Replacements in a nanobody modelled against macaque CHCHD7

A methionine at the end of a helix, just before the C-terminal tail, is the most distinctive residue of this site on coiled-coil-helix-coiled-coil-helix domain-containing protein 7 (CHCHD7) from Macaca fascicularis. The binder was a 122-residue nanobody, numbered sequentially rather than by an antibody scheme. All structures and outcomes were computed, not measured at the bench.

Target sequence: MPVVTGRLRDPDINPCLSESDASTRCLDENNYDKERCSTYFLKYKNCRKFWHSIMMQRRRNGVKPCMPTAAERDEILRAMGKMPY

Starting nanobody: QLQLVESGGGLVQAGGSLRLSCTASGFVFLMGWFRQGPGKEREFVASIFEPDDSTYYADSVKGRFTISRDNAKNTLYLQMNSLKSEDTAVYYCATVSILRTRRSSGGRLLYWGKGTRVTVSS

Predicted starting complex, target first:
């Protein structure tokens, strides 16, 4: 699981900041025992899959920015009705 | 301007079935149904995410309602079976246009239809 630093702290660019931070916090609190943190890794992975699929659809159709901003993502998740990750 | 038009509402006996339709005037990837019962807040019913065909349902309707989409007609359907009196509500079609940005859509991505009334009598 990658550590998110620098430019990737911008929530308009990185859709999975809280999932990444939760994974990092789990590792820090559990002496880097990855097996105890597998649920957090899975949520992060699923978060990235979901937003990547939308980014790819936008890219194919010439939409910029390809990654929806934080405000746009909130609207998309509201329309989903349930958390997809 | 993206517009949504619902149809198919009406009066039905408890235990009966009804099929709602929603036609979008433009290209959309995520569509869903919400409802507002008498004296209640609007609540989620079901949604479909077109890129991977994932469907999502509120627990109260799971197993009774089925969401589907006809891409050729740009139309969303909600098949409602085993209807109960608590399903009585105005049903709204909603969509987010994932191909638009807040800048290109005048500051919003979430659009609602006018609603179609469903009344389930006992």
């Amino acid at each position: 699981m990658p550590v998110v630093t620098g430019r990737l702290r911008d929530p308009d660019i990185n859709p999975c900041l809280s999932e990444s931070d939760a994974s990092t916090r789990c590792l820090d609190e559990n002496n880097y025992d990855k097996e105890r943190c597998s649920t957090y890794f899975l949520k992060y992975k699923n978060c990235r899959k979901f937003w990547h699929s939308i980014m790819m659809q936008r890219r194919r159709n010439g939409v910029k920015p390809c990654m929806p901003t934080a405000a746009e993502r909130d609207e998309i998740l509201r329309a989903m009705g349930k958390m997809p990750y | 301007q993206l517009q949504l038009v619902e149809s198919g509402g009406g009066l039905v006996q408890a235990g009966g079935s009804l099929r709602l339709s929603c036609t979008a005037s433009g290209f959309v990837f995520l569509m869903g149904w919400f409802r507002q019962g008498p004296g209640k807040e609007r609540e989620f019913v079901a949604s479909i995410f077109e890129p991977d065909d994932s469907t999502y349902y509120a627990d109260s309707v799971k197993g009774r309602f089925t969401i589907s989409r006809d891409n050729a007609k740009n139309t969303l359907y909600l098949q409602m079976n085993s209807l109960k009196s608590e399903d009585t509500a105005v049903y709204y079609c909603a969509t987010v246009s994932i191909l638009r940005t807040r800048r290109s859509s005048g500051g919003r991505l979430l659009y609602w239809g006018k609603g179609t009334r469903v009344t389930v009598s006992s």

In the starting model, that methionine, target M80, lay against binder L30, F44, S47, F49 and Y56. The nanobody's CDR3 loop, including I98 through R102 and L109, reached from target I54 and R58 across to the acidic E72 and E75. Each trial made replacements in the parent sequence, meaning the best binder so far.

Trial 1, E50->W/L109->Y, probably had a looser predicted hold on the target than the parent sequence. Binder E50 had made no steady contact, while L109 had rested against target E72 and E75. The variant could not be placed reliably, so crowding by the larger rings is only a guess. Neither replacement was kept.

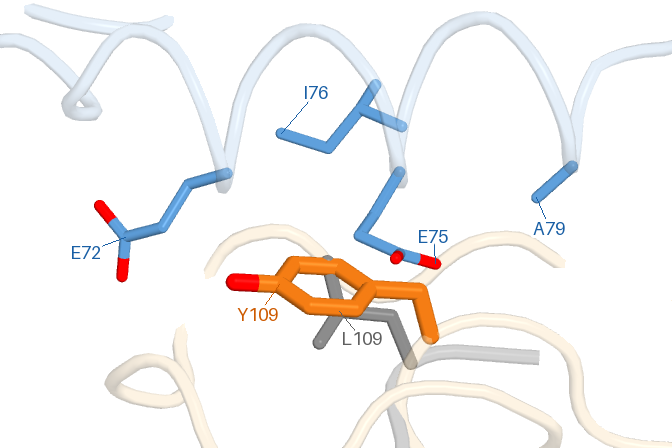
L109->Y near target E72, E75, I76 and A79, with the old side chain gray, the new one orange and target residues blue. Each close-up shows one of several predicted models, with close polar atoms joined by dashes; the description keeps to bonds found in a majority of the models.

With F49->L/L109->Y in trial 2, the modelled hold loosened, and the pair was dropped. Binder F49 had occupied a hydrophobic patch formed by target F50, I54 and M80. No dependable pose emerged, but leucine may have covered that patch less well than a flat ring.

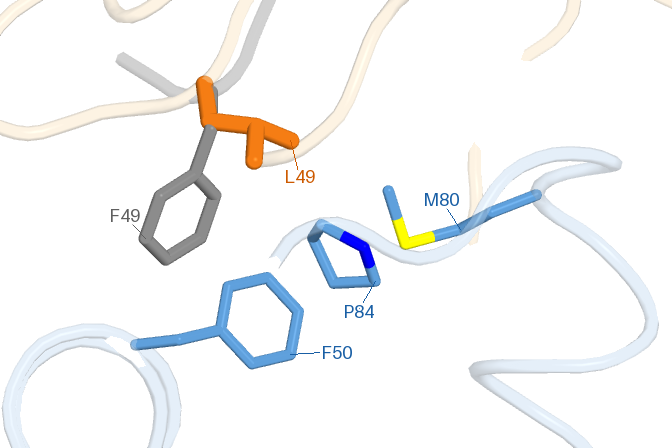
F49->L beside target F50, M80 and P84.

Trial 3 placed T101->P/L109->I in the parent sequence and shifted predicted binding unfavorably. Binder T101 had only grazed target R58, E72 and the V63 to P65 loop. Proline restricts the backbone and isoleucine branches close to it, so either could have distorted CDR3, though the pose was too uncertain to tell. Both were discarded.

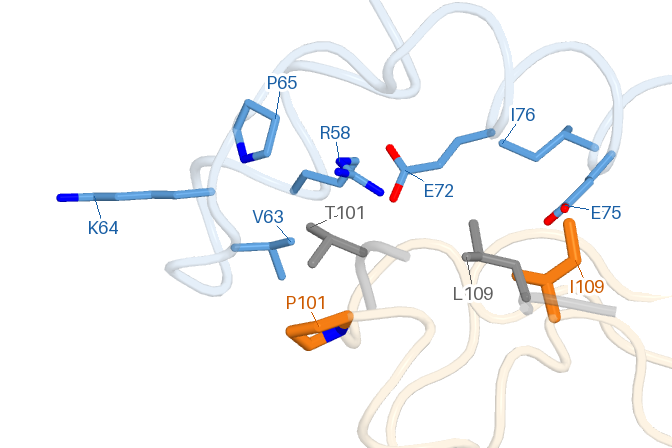
T101->P/L109->I with target R58, V63, E72 and E75.

The R100->T/T101->P variant of trial 4 was expected to lose affinity and was set aside. Binder R100 had hydrogen-bonded to target R58 through its backbone. Threonine could in principle do the same, so a change in loop shape is a plausible cause, but there was no trustworthy structure to check.

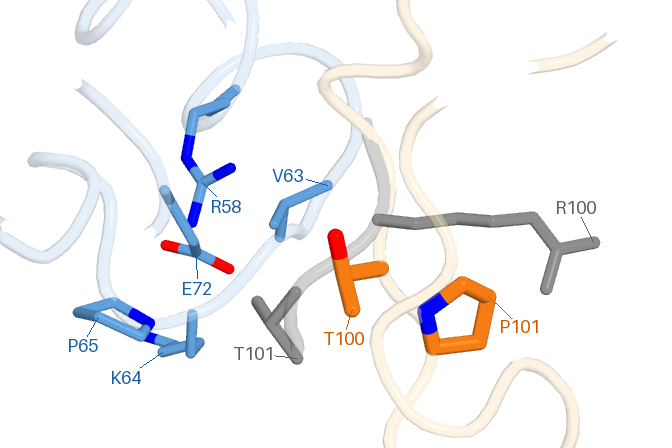
R100->T/T101->P near target R58, V63, K64 and E72.

Per the model, F49->I/D52->G in trial 5 lowered affinity, leaving the parent sequence in place. Binder D52 had no steady partner, whereas F49 again gave up the ring that had met target F50, I54 and M80. That loss is the more obvious suspect, although it was not isolated and the binder's placement was unclear.

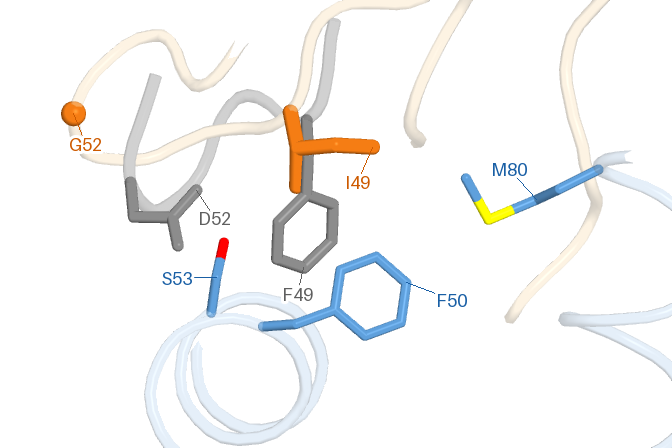
F49->I/D52->G near target F50, S53 and M80.

Trial 6, S47->F/L109->N, gave no appreciable change in computed affinity. Phenylalanine at binder position 47 still touched target M80 but lacked serine's hydrogen bond to its backbone. Asparagine at 109 hydrogen-bonded to target E75 and gave up leucine's packing. Elsewhere, binder D52 gained a salt bridge to target K49, while binder F44 and Y56 lost some packing. Gains and losses may have cancelled, and the parent sequence stayed.

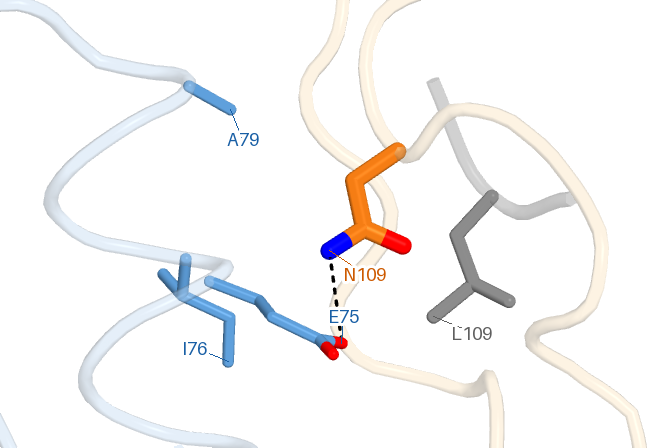
L109->N beside target E75, I76 and A79.

Judged against the parent sequence, I98->V/T101->A in trial 7 had a looser predicted hold and was not retained. Binder I98 had bridged target I54 and I76, with its backbone bonded to target R58. Valine is one carbon shorter and may not have reached both helices, though no firm pose showed this.

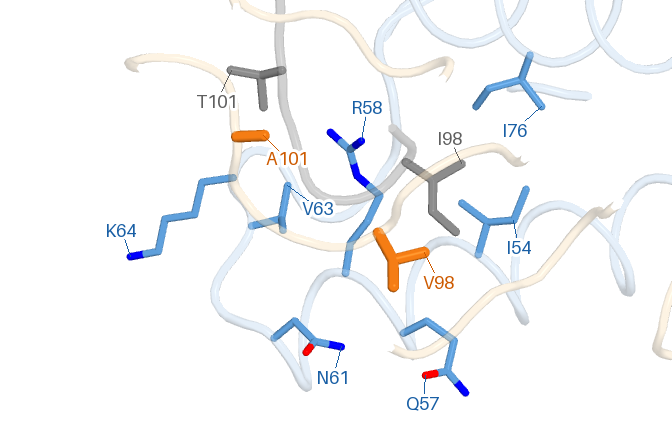
I98->V/T101->A among target I54, R58, V63 and I76.

With D52->G/T101->P in trial 8, the computed hold weakened, and the pair was rejected. Neither binder residue had been much engaged with the target and the new pose was unreliable, so contacts do not explain the result. Proline at 101 had now lost with three different partners, which suggests that it suited the loop poorly.

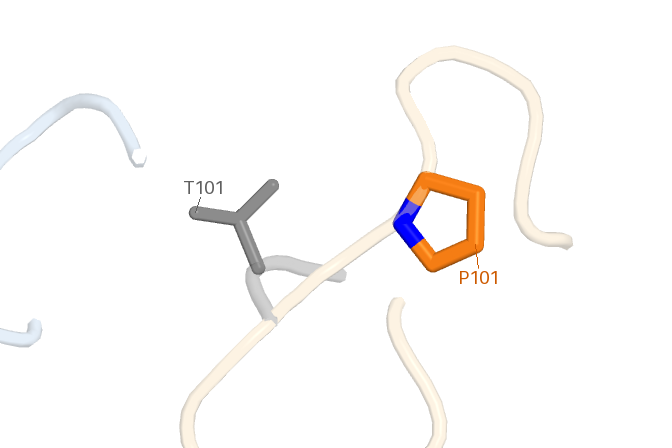
T101->P, with no target residue near enough to be drawn.

In trial 9, F29->Q/F49->T moved predicted binding in the unfavorable direction. Binder F29 had leaned on target Q57, and F49 on the hydrophobic patch. Exchanging both rings for smaller polar groups presumably left less nonpolar surface to bury. The variant found no convincing placement and went no further.

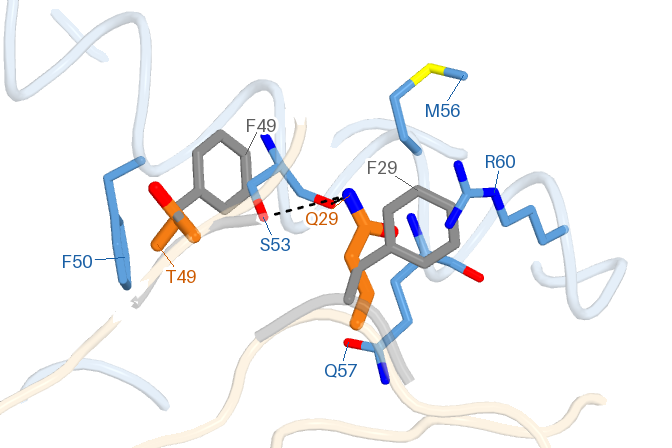
F29->Q/F49->T near target F50, S53, M56 and Q57.

The S97->D/R102->S variant of trial 10 was predicted to gain a little affinity. Binder position 97 had no steady contact before or after, and serine at 102 gave up arginine's contacts with target A71 and E72 and its salt bridge to E75. Elsewhere, binder D52 paired with target K49 and binder F34 met target G81. The local contacts do not explain the gain, which may have come from a small resettling of the binder. This variant became the parent sequence.

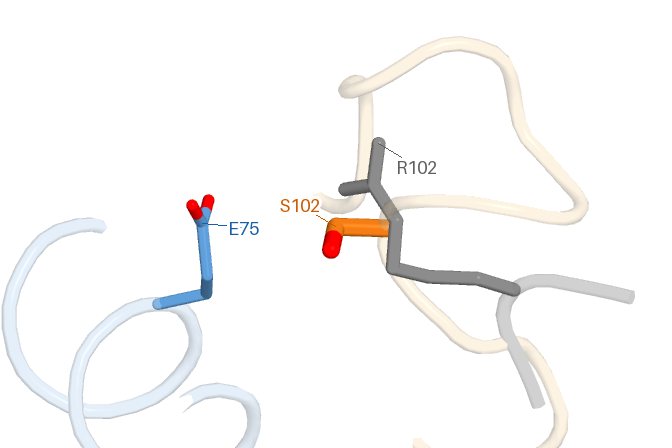
R102->S near target E75.

According to the model, L30->Y/E50->W/R100->T in trial 11 lowered affinity slightly. Binder Y30 kept leucine's contact with target M80 and added a hydrogen bond to its backbone. Binder W50 newly reached target Q57, and T100, like the arginine in this parent sequence, only brushed target R58. Meanwhile binder F29 traded target Q57 for F50, and binder F34 and F44 left target G81. No single replacement could be blamed, and none was carried forward from this trial.

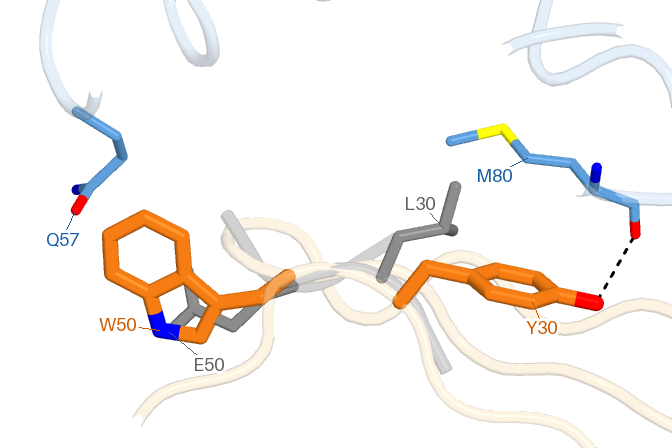
L30->Y/E50->W with target Q57 and M80.

Trial 12, I98->L/T101->K, brought a loss in computed affinity and was dropped. In this parent sequence, binder I98 lay against target I54 and binder T101 against target E72. Lysine might seem a natural partner for that glutamate, but no reliable pose supported the pairing. Leucine's different branching may also have fitted less well at 98.

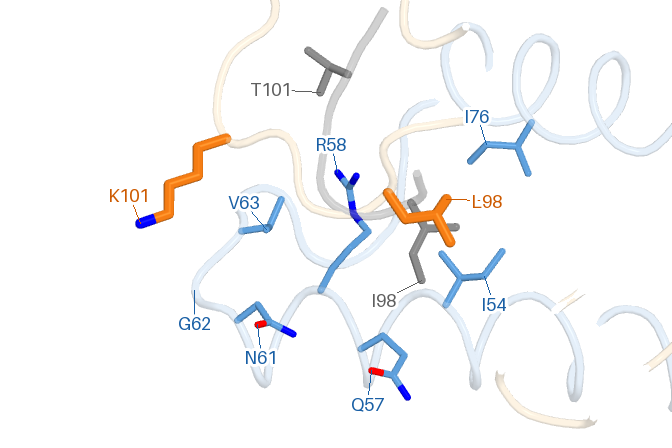
I98->L/T101->K among target I54, R58, N61 and V63.

Compared with the parent sequence, I98->V/L109->S in trial 13 had a looser modelled hold. Both replacements trimmed nonpolar binder side chains, one that had met target I54 and one that had met target E75. Lost packing is a reasonable inference, although the new contacts could not be established. Neither was kept.

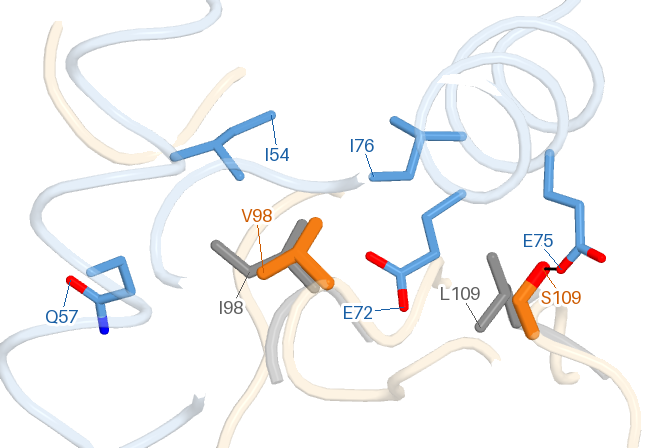
I98->V/L109->S near target I54, E72, E75 and I76.

With F29->Y/F49->I in trial 14, the predicted hold slackened, so the parent sequence stood. Binder F29 had contacted target Q57, and binder F49 had sat against target F50 and S53. The variant's pose was unresolved. The result matched earlier removals of the ring at 49, though the added hydroxyl at 29 could have contributed.

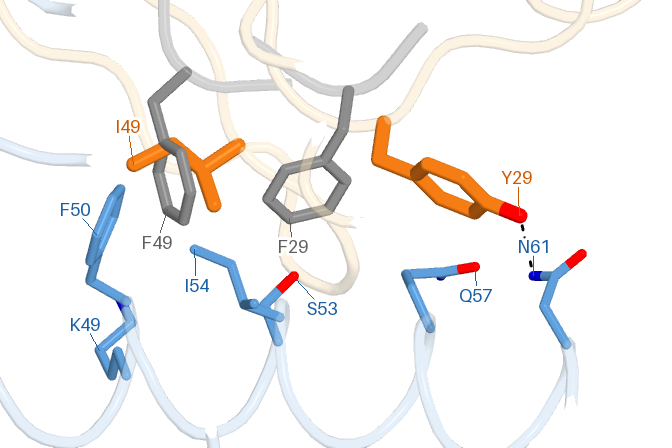
F29->Y/F49->I beside target F50, S53, I54 and Q57.

Trial 15 put F27->Y/Y56->M into the parent sequence and shifted computed binding unfavorably. Binder F27 had scarcely reached target Q57, while binder Y56 had lain along K82 and P84 of the target's tail. Aromatic rings stack well on proline, and flexible methionine may have been a poor substitute. No secure pose was found, and the pair was discarded.

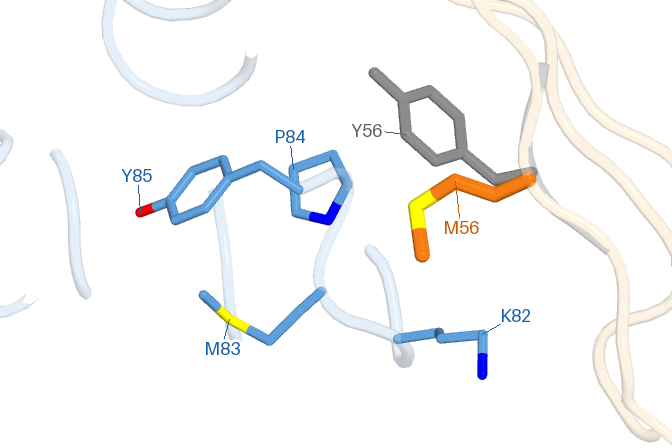
Y56->M beside target K82, M83, P84 and Y85.

The S47->M/S102->K variant of trial 16 was expected to gain affinity. Binder S47 had by now only skimmed target M80, whereas the longer, nonpolar methionine packed against it. Binder position 102, previously without a steady partner, bonded to target E72 through its backbone, with no salt bridge from the lysine. Binder R100 also gained a salt bridge to target E75, and binder P51 met target Q57. Either replacement may have helped, and both entered the parent sequence.

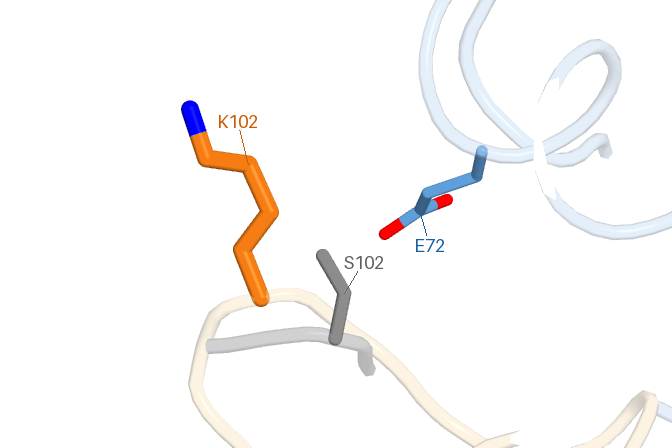
S102->K near target E72.

Per the model, L30->Y/D52->G/K102->S in trial 17 boosted affinity. Binder Y30 retained leucine's packing on target M80 and added a hydrogen bond to its backbone. Glycine at 52 gave up the salt bridge to target K49, while serine at 102 preserved the backbone bond to target E72. Binder F29 moved onto target F50 and S53, and binder F27 took its place on target Q57. Both Y30 and G52 had appeared in losing variants, so their value may depend on the accompanying residues. All three replacements were kept.

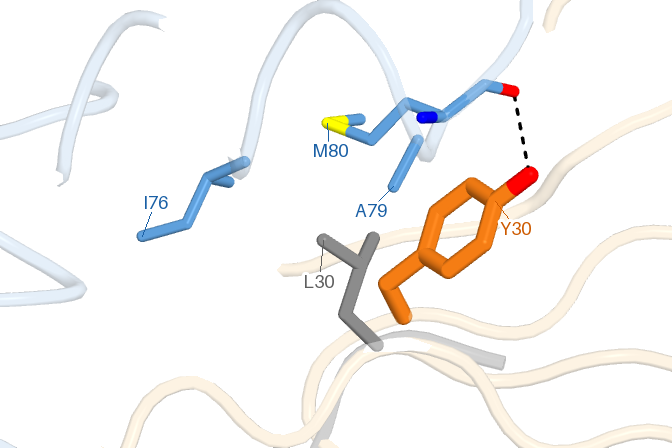
L30->Y beside target I76, A79 and M80.

The best design overall was that of trial 17, which differed from the start by L30->Y/S47->M/D52->G/S97->D/R102->S. Its predicted binding was far better than the starting nanobody's, with moderate confidence in the modelled interface.

Final nanobody: QLQLVESGGGLVQAGGSLRLSCTASGFVFYMGWFRQGPGKEREFVAMIFEPGDSTYYADSVKGRFTISRDNAKNTLYLQMNSLKSEDTAVYYCATVDILRTSRSSGGRLLYWGKGTRVTVSS

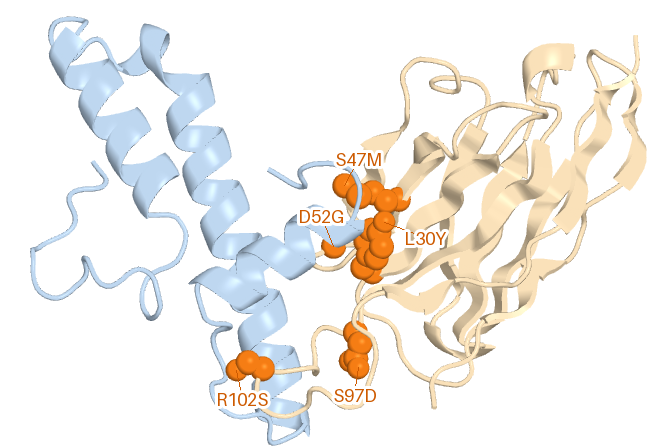
The final complex, with the target pale blue, the binder pale orange and side chains that differ from the start as orange spheres.

For this target, the predictions favor surrounding its M80 with large, mostly nonpolar binder side chains: methionine at 47, phenylalanine at 49, and a tyrosine at 30 that can also bond to the target backbone. They favor aromatic rings at binder 29 and 49 against target F50, and at binder 56 against target K82 and P84. In CDR3, they favor isoleucine at 98 against target I54, with leucine at 109 and arginine at 100 beside target E75. The loop's backbone supplies hydrogen bonds to target R58 and E72, and serine suffices at binder 102 despite the acidic surroundings.

The predictions argue against removing the binder's ring at 49 or 56, shortening or rebranching I98, and replacing T101, particularly with proline. Because every trial combined replacements, these preferences are inferences, firmest where the same outcome recurred with different partners.